# A three-helix minibinder against the flavin reductase RutF

The target is the flavin reductase (DIM6/NTAB) family NADH-FMN oxidoreductase RutF from Micromonosporaceae: MVTTSTLGTDSFRTLLRRQAATVTVVTAPGSPPVGFTATSFTSVSLRPPLISFCLDRGSSSWPTLEQASHVGVHLLDERQQEIARTFATSGIDRFAAHTDWRLGPHGVPLLASPVAWLLCRVTDRVTAGDHAIVLAEPLDGQHDESRRPLLYHSGQYGAVAA

The starting binder has 67 residues: SDDFDLDFDPEFQFLMKQLTRLIVAIRQNNGGDFSELKAEVRELRRLFKEFLPEDSAMDKFIASLLS

A model of the two together, with the target as the first chain:
Amino acid sequence: MVTTSTLGTDSFRTLLRRQAATVTVVTAPGSPPVGFTATSFTSVSLRPPLISFCLDRGSSSWPTLEQASHVGVHLLDERQQEIARTFATSGIDRFAAHTDWRLGPHGVPLLASPVAWLLCRVTDRVTAGDHAIVLAEPLDGQHDESRRPLLYHSGQYGAVAA
Amino acid sequence: SDDFDLDFDPEFQFLMKQLTRLIVAIRQNNGGDFSELKAEVRELRRLFKEFLPEDSAMDKFIASLLS
Repeated sequence: MVTTSTLGTDSFRTLLRRQAATVTVVTAPGSPPVGFTATSFTSVSLRPPLISFCLDRGSSSWPTLEQASHVGVHLLDERQQEIARTFATSGIDRFAAHTDWRLGPHGVPLLASPVAWLLCRVTDRVTAGDHAIVLAEPLDGQHDESRRPLLYHSGQYGAVAA
Repeated sequence: SDDFDLDFDPEFQFLMKQLTRLIVAIRQNNGGDFSELKAEVRELRRLFKEFLPEDSAMDKFIASLLS
């Protein structure tokens, strides 16, 4: 007899913790520019092409992101753990001289040496409690087939084994 | 620092991705039947109540999507 029972909360949460996530940095133009490390990046549609990410509205990046018309999304390389930590650290100048970046179109900061980057136009911002969900349309991008992604899994940065 | 625990929490990220699916579906498909997707979101609301305390801003937002 088939029942309609649902997977228990503890079992489901345990299974979800097994997911690895791609580590990204989202950047936005401003005076000063901002950026933050995110594991929430995902594609949401092909027609129209849309991506999403979310962030805490208490983040130091939010006041600038709230106003930005364009953003950069960088899929970090396996060797970029330090960049990921920098853009996740409060109270520092994330765009200091040791961060290798350039101004891209629309003033969007583009970080050097990622697996890929996307230049996106923000199409919507949804206030979801203490977080915002940002939807954006990719306009341009590049990738480097020789690079492998930085992953986040079980509280640790990691990489695909060689 | 690791003081952004929710932003790196895979369970919270799963919840946020499913909410994003619902939002996009509603906005792209006027007049569509969202009963199955709303049922999924109701289950998520129940399963992830630690992130969605009753009457929290996030819980109220989700309730507004389901109404």

Binder helix 1 lies across a largely hydrophobic strand surface formed by target Val44, Cys54, Val126, Ile133 and Leu135. The start of this helix and part of helix 2 face a target helix carrying Arg13, Leu16 and Arg17. The binder's N-terminal loop reaches target Thr37, Thr39 and Tyr152, while helix 3 covers target Val126, Ala128 and Gly129.

All structures and binding effects here are computed predictions, not experimental results. Each variant is built from and compared with the reference, the best design so far.

## The N-terminal loop and the first two helices

Variant 1 combines D7N, F12L, K17R and F61L, and is far less likely to bind, by the model. In the reference, binder Asp7 hydrogen-bonds to target Thr39 and His131, and binder Lys17 meets target Thr42. Binder Phe12 rests on target His131, and binder Phe61 on target Val126 and Ala128. The variant cannot be placed reliably, so its contacts are unknown, though losing both rings is a plausible cost.

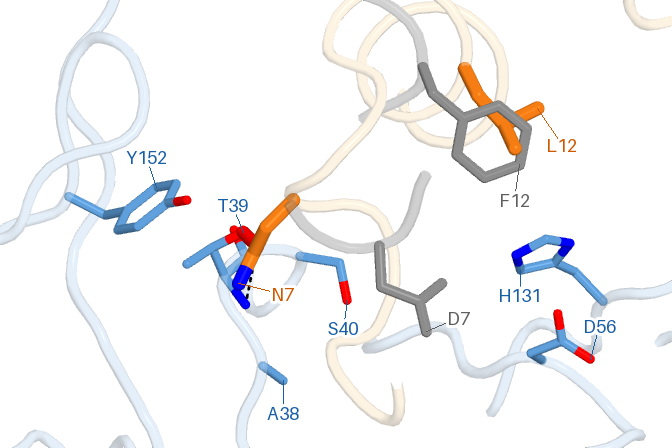
D7N and F12L near target Thr39, Asp56 and His131, with old side chains gray, new ones orange and target residues blue. Here and below, any dashes link polar atoms that lie close in one sampled model; the text goes by what most predictions agree on, which may be fewer bonds.

Variant 2, with E11R, F12A, F48W and E50K, is predicted to bind more weakly. Binder Glu11 loses its salt bridges to target Arg13 and Arg17, and the replacing arginine only grazes target Gln19. Binder position 12 lets go of target His131, positions 48 and 50 let go of target Arg13, and the binder shifts. Turning acids into bases beside arginines probably contributes.

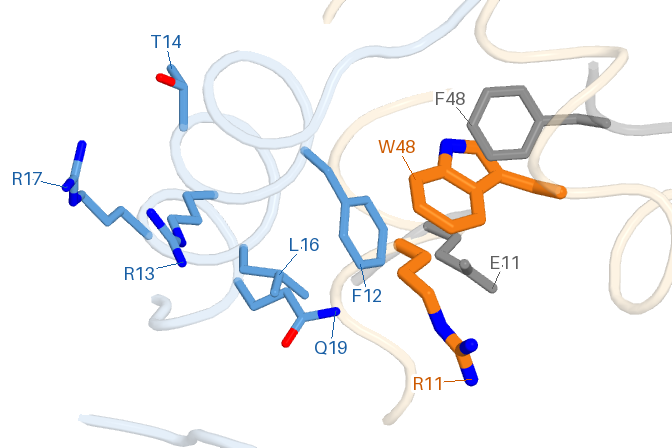
E11R and F48W with target Arg13, Leu16, Arg17 and Gln19.

Variant 3 carries S1W, F12I, R27K and F48Y, and predicted binding is much weaker. In the reference, binder Ser1 brushes target Ala88, binder Arg27 pairs with target Asp124, and binder Phe48 lies against target Arg13. No dependable placement emerges for comparison. Every variant so far replaces binder Phe12, which suggests that its ring matters, although none changes it alone.

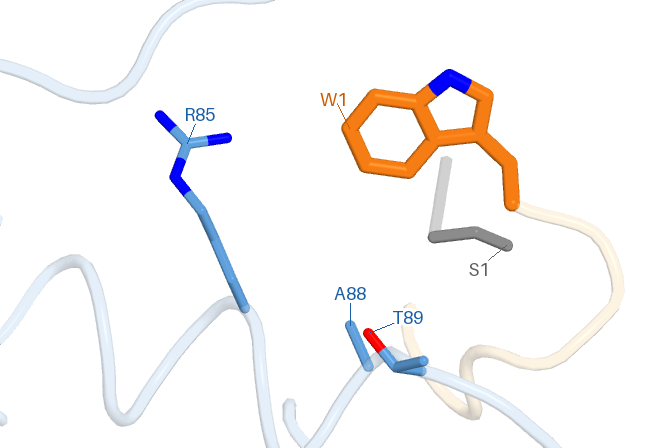
S1W, with the variant laid onto the earlier design's pose, near target Arg85, Ala88 and Thr89.

Variant 4 makes E11D and V24L and is inferior by the score. Binder Asp11 keeps the salt bridges but lacks glutamate's packing against target Arg13 and Leu16. Binder Leu24 touches target Val44 and Leu135, as valine does. Glutamate's extra methylene may therefore be useful, though leucine's bulk could also be responsible. The starting design remains the reference.

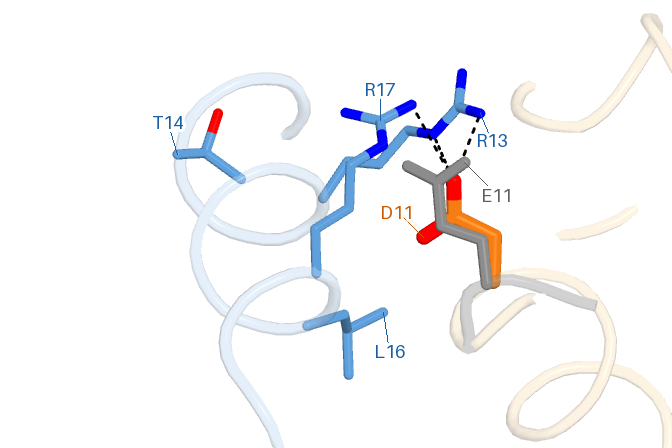
E11D with target Arg13, Leu16 and Arg17.

Variant 5 brings F4D, D7E, R21K and V41A, is predicted to bind more tightly, and becomes the reference. Binder Glu7 preserves the hydrogen bonds to target Thr39 and His131, despite approaching the like charge of target Asp56. Binder Lys21 now skims target Ser43, while positions 4 and 41 make no lasting contact before or after. These local changes explain little. The benefit may be indirect, as binder Phe8, Leu19 and Glu43 gain contacts with target Ala88, Ile133 and Thr9, respectively.

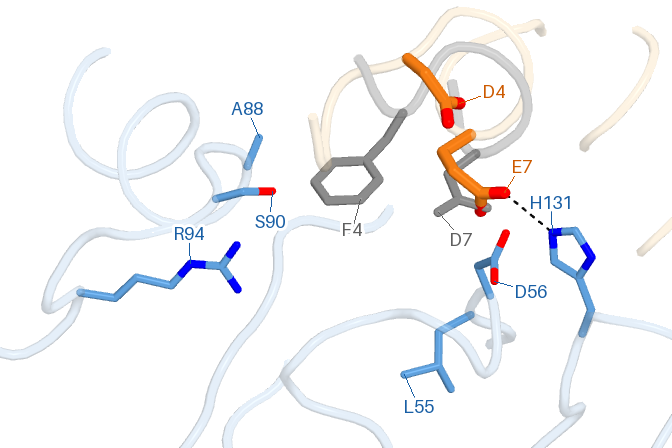
D7E and F4D with target Asp56, Ala88, Arg94 and His131.

Variant 6, D3I with F8W, leaves predicted binding about the same and is not kept. Binder Trp8 retains phenylalanine's contacts with target Thr37, Thr39 and Tyr152, and trades target Ala88 for Tyr157. Binder position 3, previously free, only brushes target Ala88. This patch seems to accept either aromatic ring.

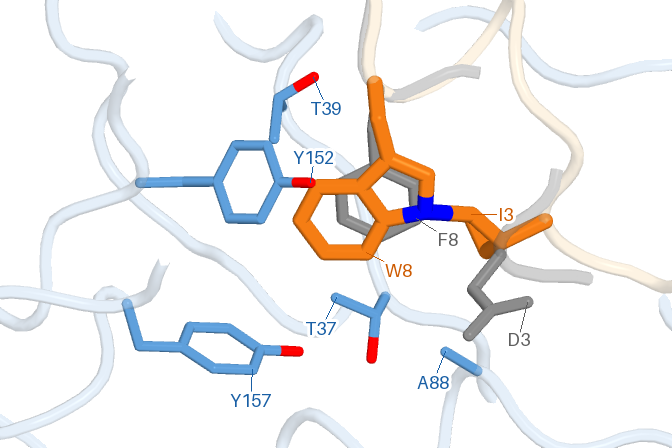
F8W and D3I with target Thr37, Thr39, Ala88, Tyr152 and Tyr157.

## Helices 1 and 3 on the target strands

Variant 7 introduces L19V and M58N and is expected to be a weaker binder. Binder position 19 still meets target Ile133. Binder Met58, however, rests against target Ala128, whereas asparagine hardly reaches it. A short polar side chain probably suits this nonpolar spot poorly, but the smaller valine may share the cost.

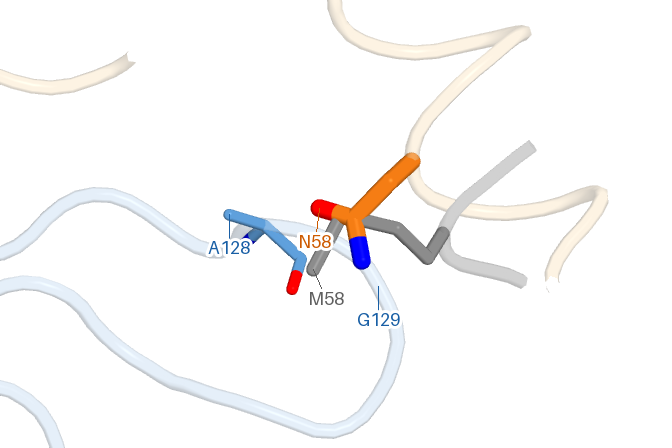
M58N beside target Ala128 and Gly129.

Variant 8 pairs F51E with F61M and is far inferior by the score. Binder position 51 goes from a glancing contact with target Arg13 to a salt bridge. Binder Met61 only skims target Val126 and Thr127, where the ring sits against Val126 and Ala128. The pose moves, and binder Phe8 leaves target Thr37 and Ala88. Together with variant 1, this suggests that binder Phe61 is an anchor, although losing the ring at 51 may also count.

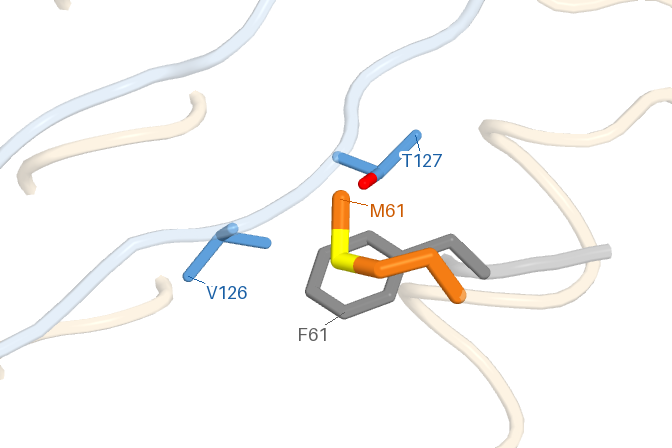
F61M, with the old binder laid onto the new pose, beside target Val126 and Thr127.

Variant 9 has T20A and R27K; predicted binding is stronger, and both substitutions are carried forward. Binder Ala20 keeps the contact with target Ile133, and binder Lys27 keeps the salt bridge to target Asp124. Elsewhere, binder Asp9 now pairs with target Arg17, binder Lys21 meets target Val44, and binder Gln28 hydrogen-bonds to target Ser45. The smaller side chains may let helix 1 settle more closely.

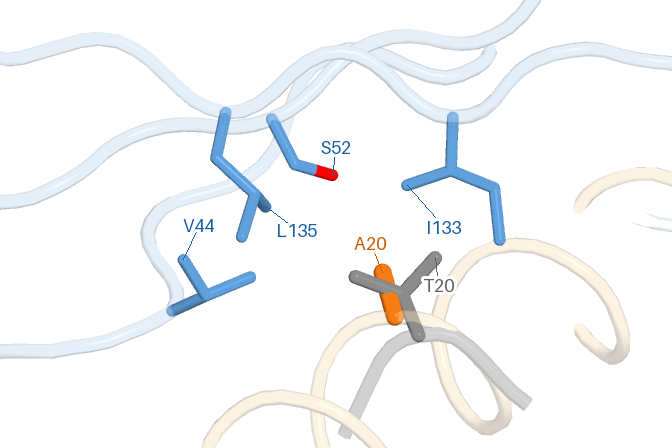
T20A among target Val44, Ser52, Ile133 and Leu135.

## The N-terminus and the start of helix 3

Variant 10, with D2E and K60R, is about level by the score, so the reference stands. Binder position 2 goes from no stable contact to a faint one with target Tyr157. Binder position 60 has no steady partner as either base.

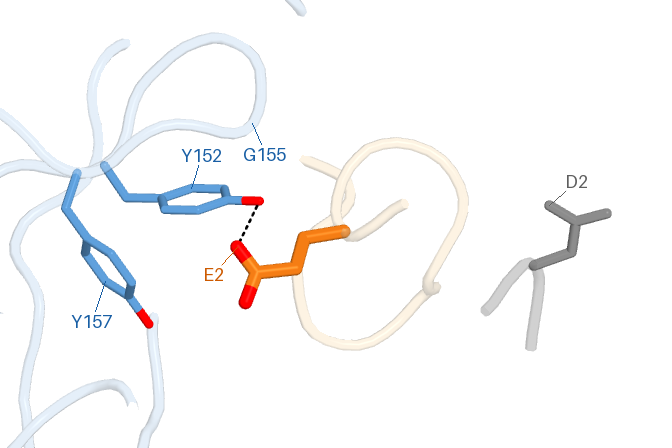
D2E, with the old binder laid onto the new pose, near target Tyr152, Gly155 and Tyr157.

Variant 11 makes A57S and M58I and is about as likely to bind, by the model. Binder Ser57 keeps alanine's contact with target Gly129 and adds a hydrogen bond to the backbone of target Asp130. Binder Ile58 touches target Ala128 more lightly than methionine does. Gain and loss may cancel, and the reference is unchanged.

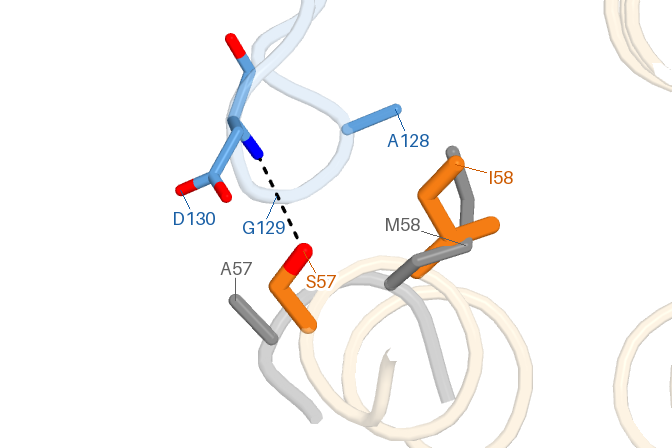
A57S and M58I with target Ala128, Gly129 and Asp130.

Variant 12 combines D2E, D55K, A57S and M58I, is expected to be a stronger binder, and becomes the reference. Binder Lys55 forms a salt bridge with target Asp130, where the former aspartate has no steady partner. Binder Ser57 again bonds to that residue's backbone, while binder Glu2 and Ile58 make only light contacts. Binder Gln13 gains a hydrogen bond to the backbone of target Ser40. The other substitutions all appear in the neutral variants 10 and 11, which points toward D55K, though a joint effect remains possible.

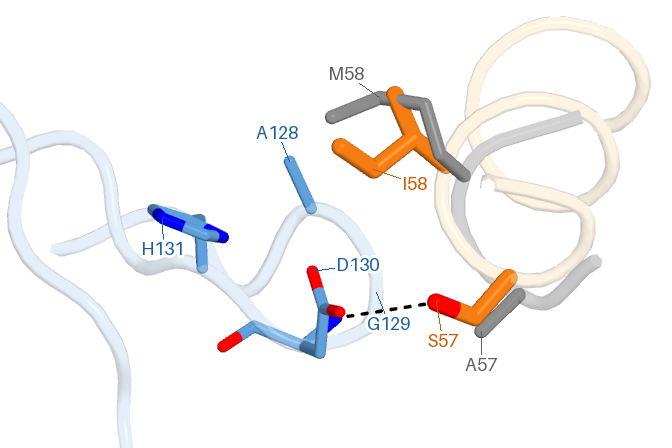
M58I and A57S with target Ala128, Gly129, Asp130 and His131.

## Helix 1 and the flanking loops

Variant 13 carries E2D, M16I, K27R and K55D, and is predicted to bind more weakly. Binder Asp55 puts a like charge beside target Asp130 in place of the salt bridge, consistent with a preference for a base here. Binder Arg27 still pairs with target Asp124 but lacks lysine's packing against target Leu135. Binder Ile16 retains contact with target Cys54 and Ile133, and binder position 2 loses its faint contacts.

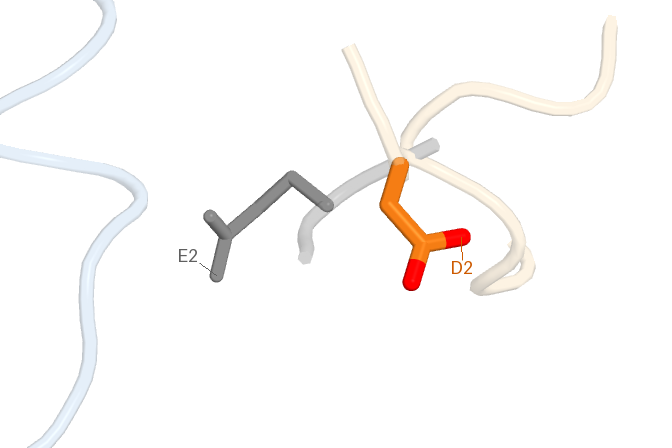
E2D, with the old binder laid onto the new pose and no target residue close enough to draw.

Variant 14 makes E2D, Q13D, K21F and L66E, and is less likely to bind, by the model. Binder position 13 exchanges its hydrogen bond to the target Ser40 backbone for one to target Thr39. Binder Asp2 and Phe21 settle against target Ser90 and Val44, respectively, and position 66 stays free. Meanwhile, binder Glu7 and Lys17 lose hydrogen bonds to target Thr39, and binder Phe8 leaves target Thr37. Disturbing this network may outweigh the added packing.

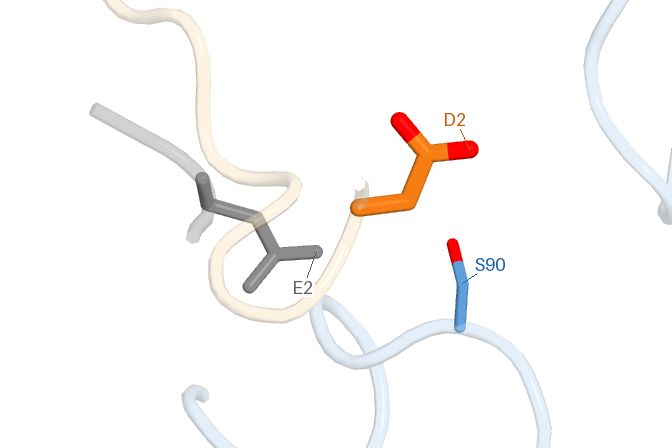
E2D, with the old binder laid onto the new pose, beside target Ser90.

Variant 15, Q13S with K60R, shows essentially no change in predicted binding and is set aside. Binder Ser13 bonds to the backbone of target Thr39 instead of Ser40, apparently an even exchange. Binder position 60 again makes no lasting contact.

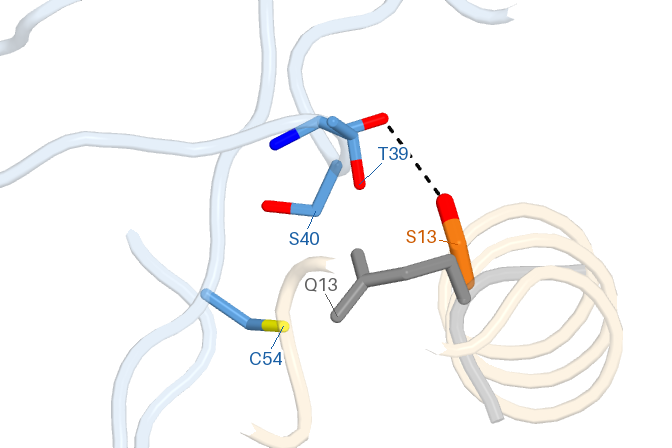
Q13S with target Thr39, Ser40 and Cys54.

Variant 16 joins Q13S to A63K and is comparable by the score, leaving the reference in place. Binder Ser13 makes the same exchange, and position 63 has no steady partner before or after. Binder Lys17 loses its bond to the target Thr39 backbone without evident cost, so that bond alone seems dispensable.

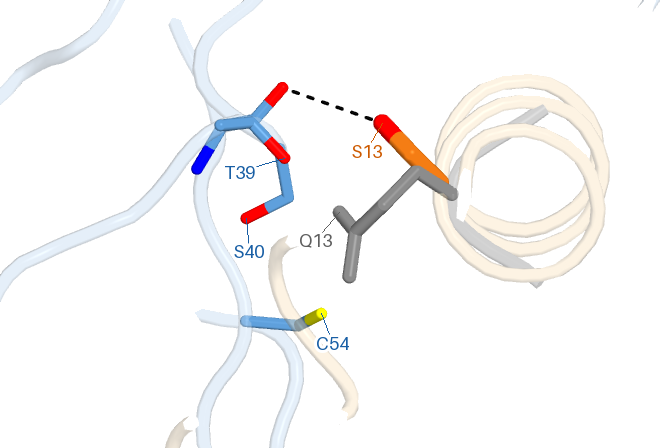
Q13S beside target Thr39, Ser40 and Cys54.

## The whole interface

The best design is variant 12, which is predicted to bind far more tightly than the start and has a confidently modelled interface. It carries D2E, F4D, D7E, T20A, R21K, R27K, V41A, D55K, A57S and M58I.

Its sequence is: SEDDDLEFDPEFQFLMKQLAKLIVAIKQNNGGDFSELKAEARELRRLFKEFLPEKSSIDKFIASLLS

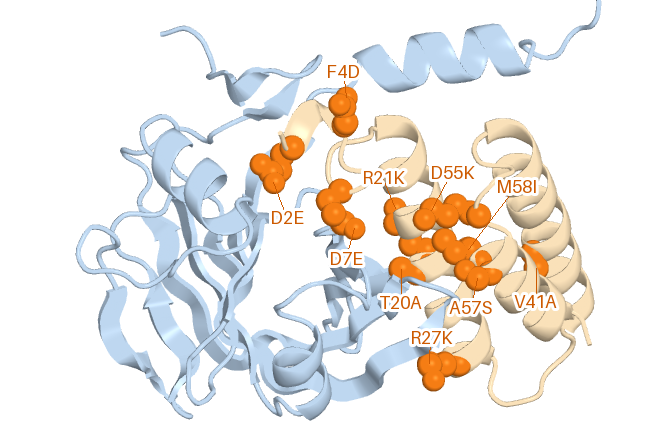
The final complex, with the target pale blue, the binder pale orange and side chains that differ from the start as orange spheres.

The predictions favor a hydrophobic stripe of binder Met16, Leu19, Ile23 and Val24 on the target strands, with a small residue at 20. Aromatic rings surround it: binder Phe8 or Trp8 near target Tyr152, binder Phe12 on target His131, binder Phe14 and Phe51 on target Leu16, and binder Phe61 on target Val126 and Ala128.

At the edges, they favor complementary charges: binder Asp9 and Glu11 by target Arg17 and Arg13, binder Lys27 by target Asp124, and binder Lys55 by target Asp130. Neutral polar side chains at binder positions 13 and 57 can hydrogen-bond to the target backbone.

The binder changes to avoid, each inferred from combined substitutions, are removing the rings at 12 or 61, reversing the acids at 11 and 50, shortening Glu11, placing an acid at 13, 51 or 55, and putting a short polar residue at 58.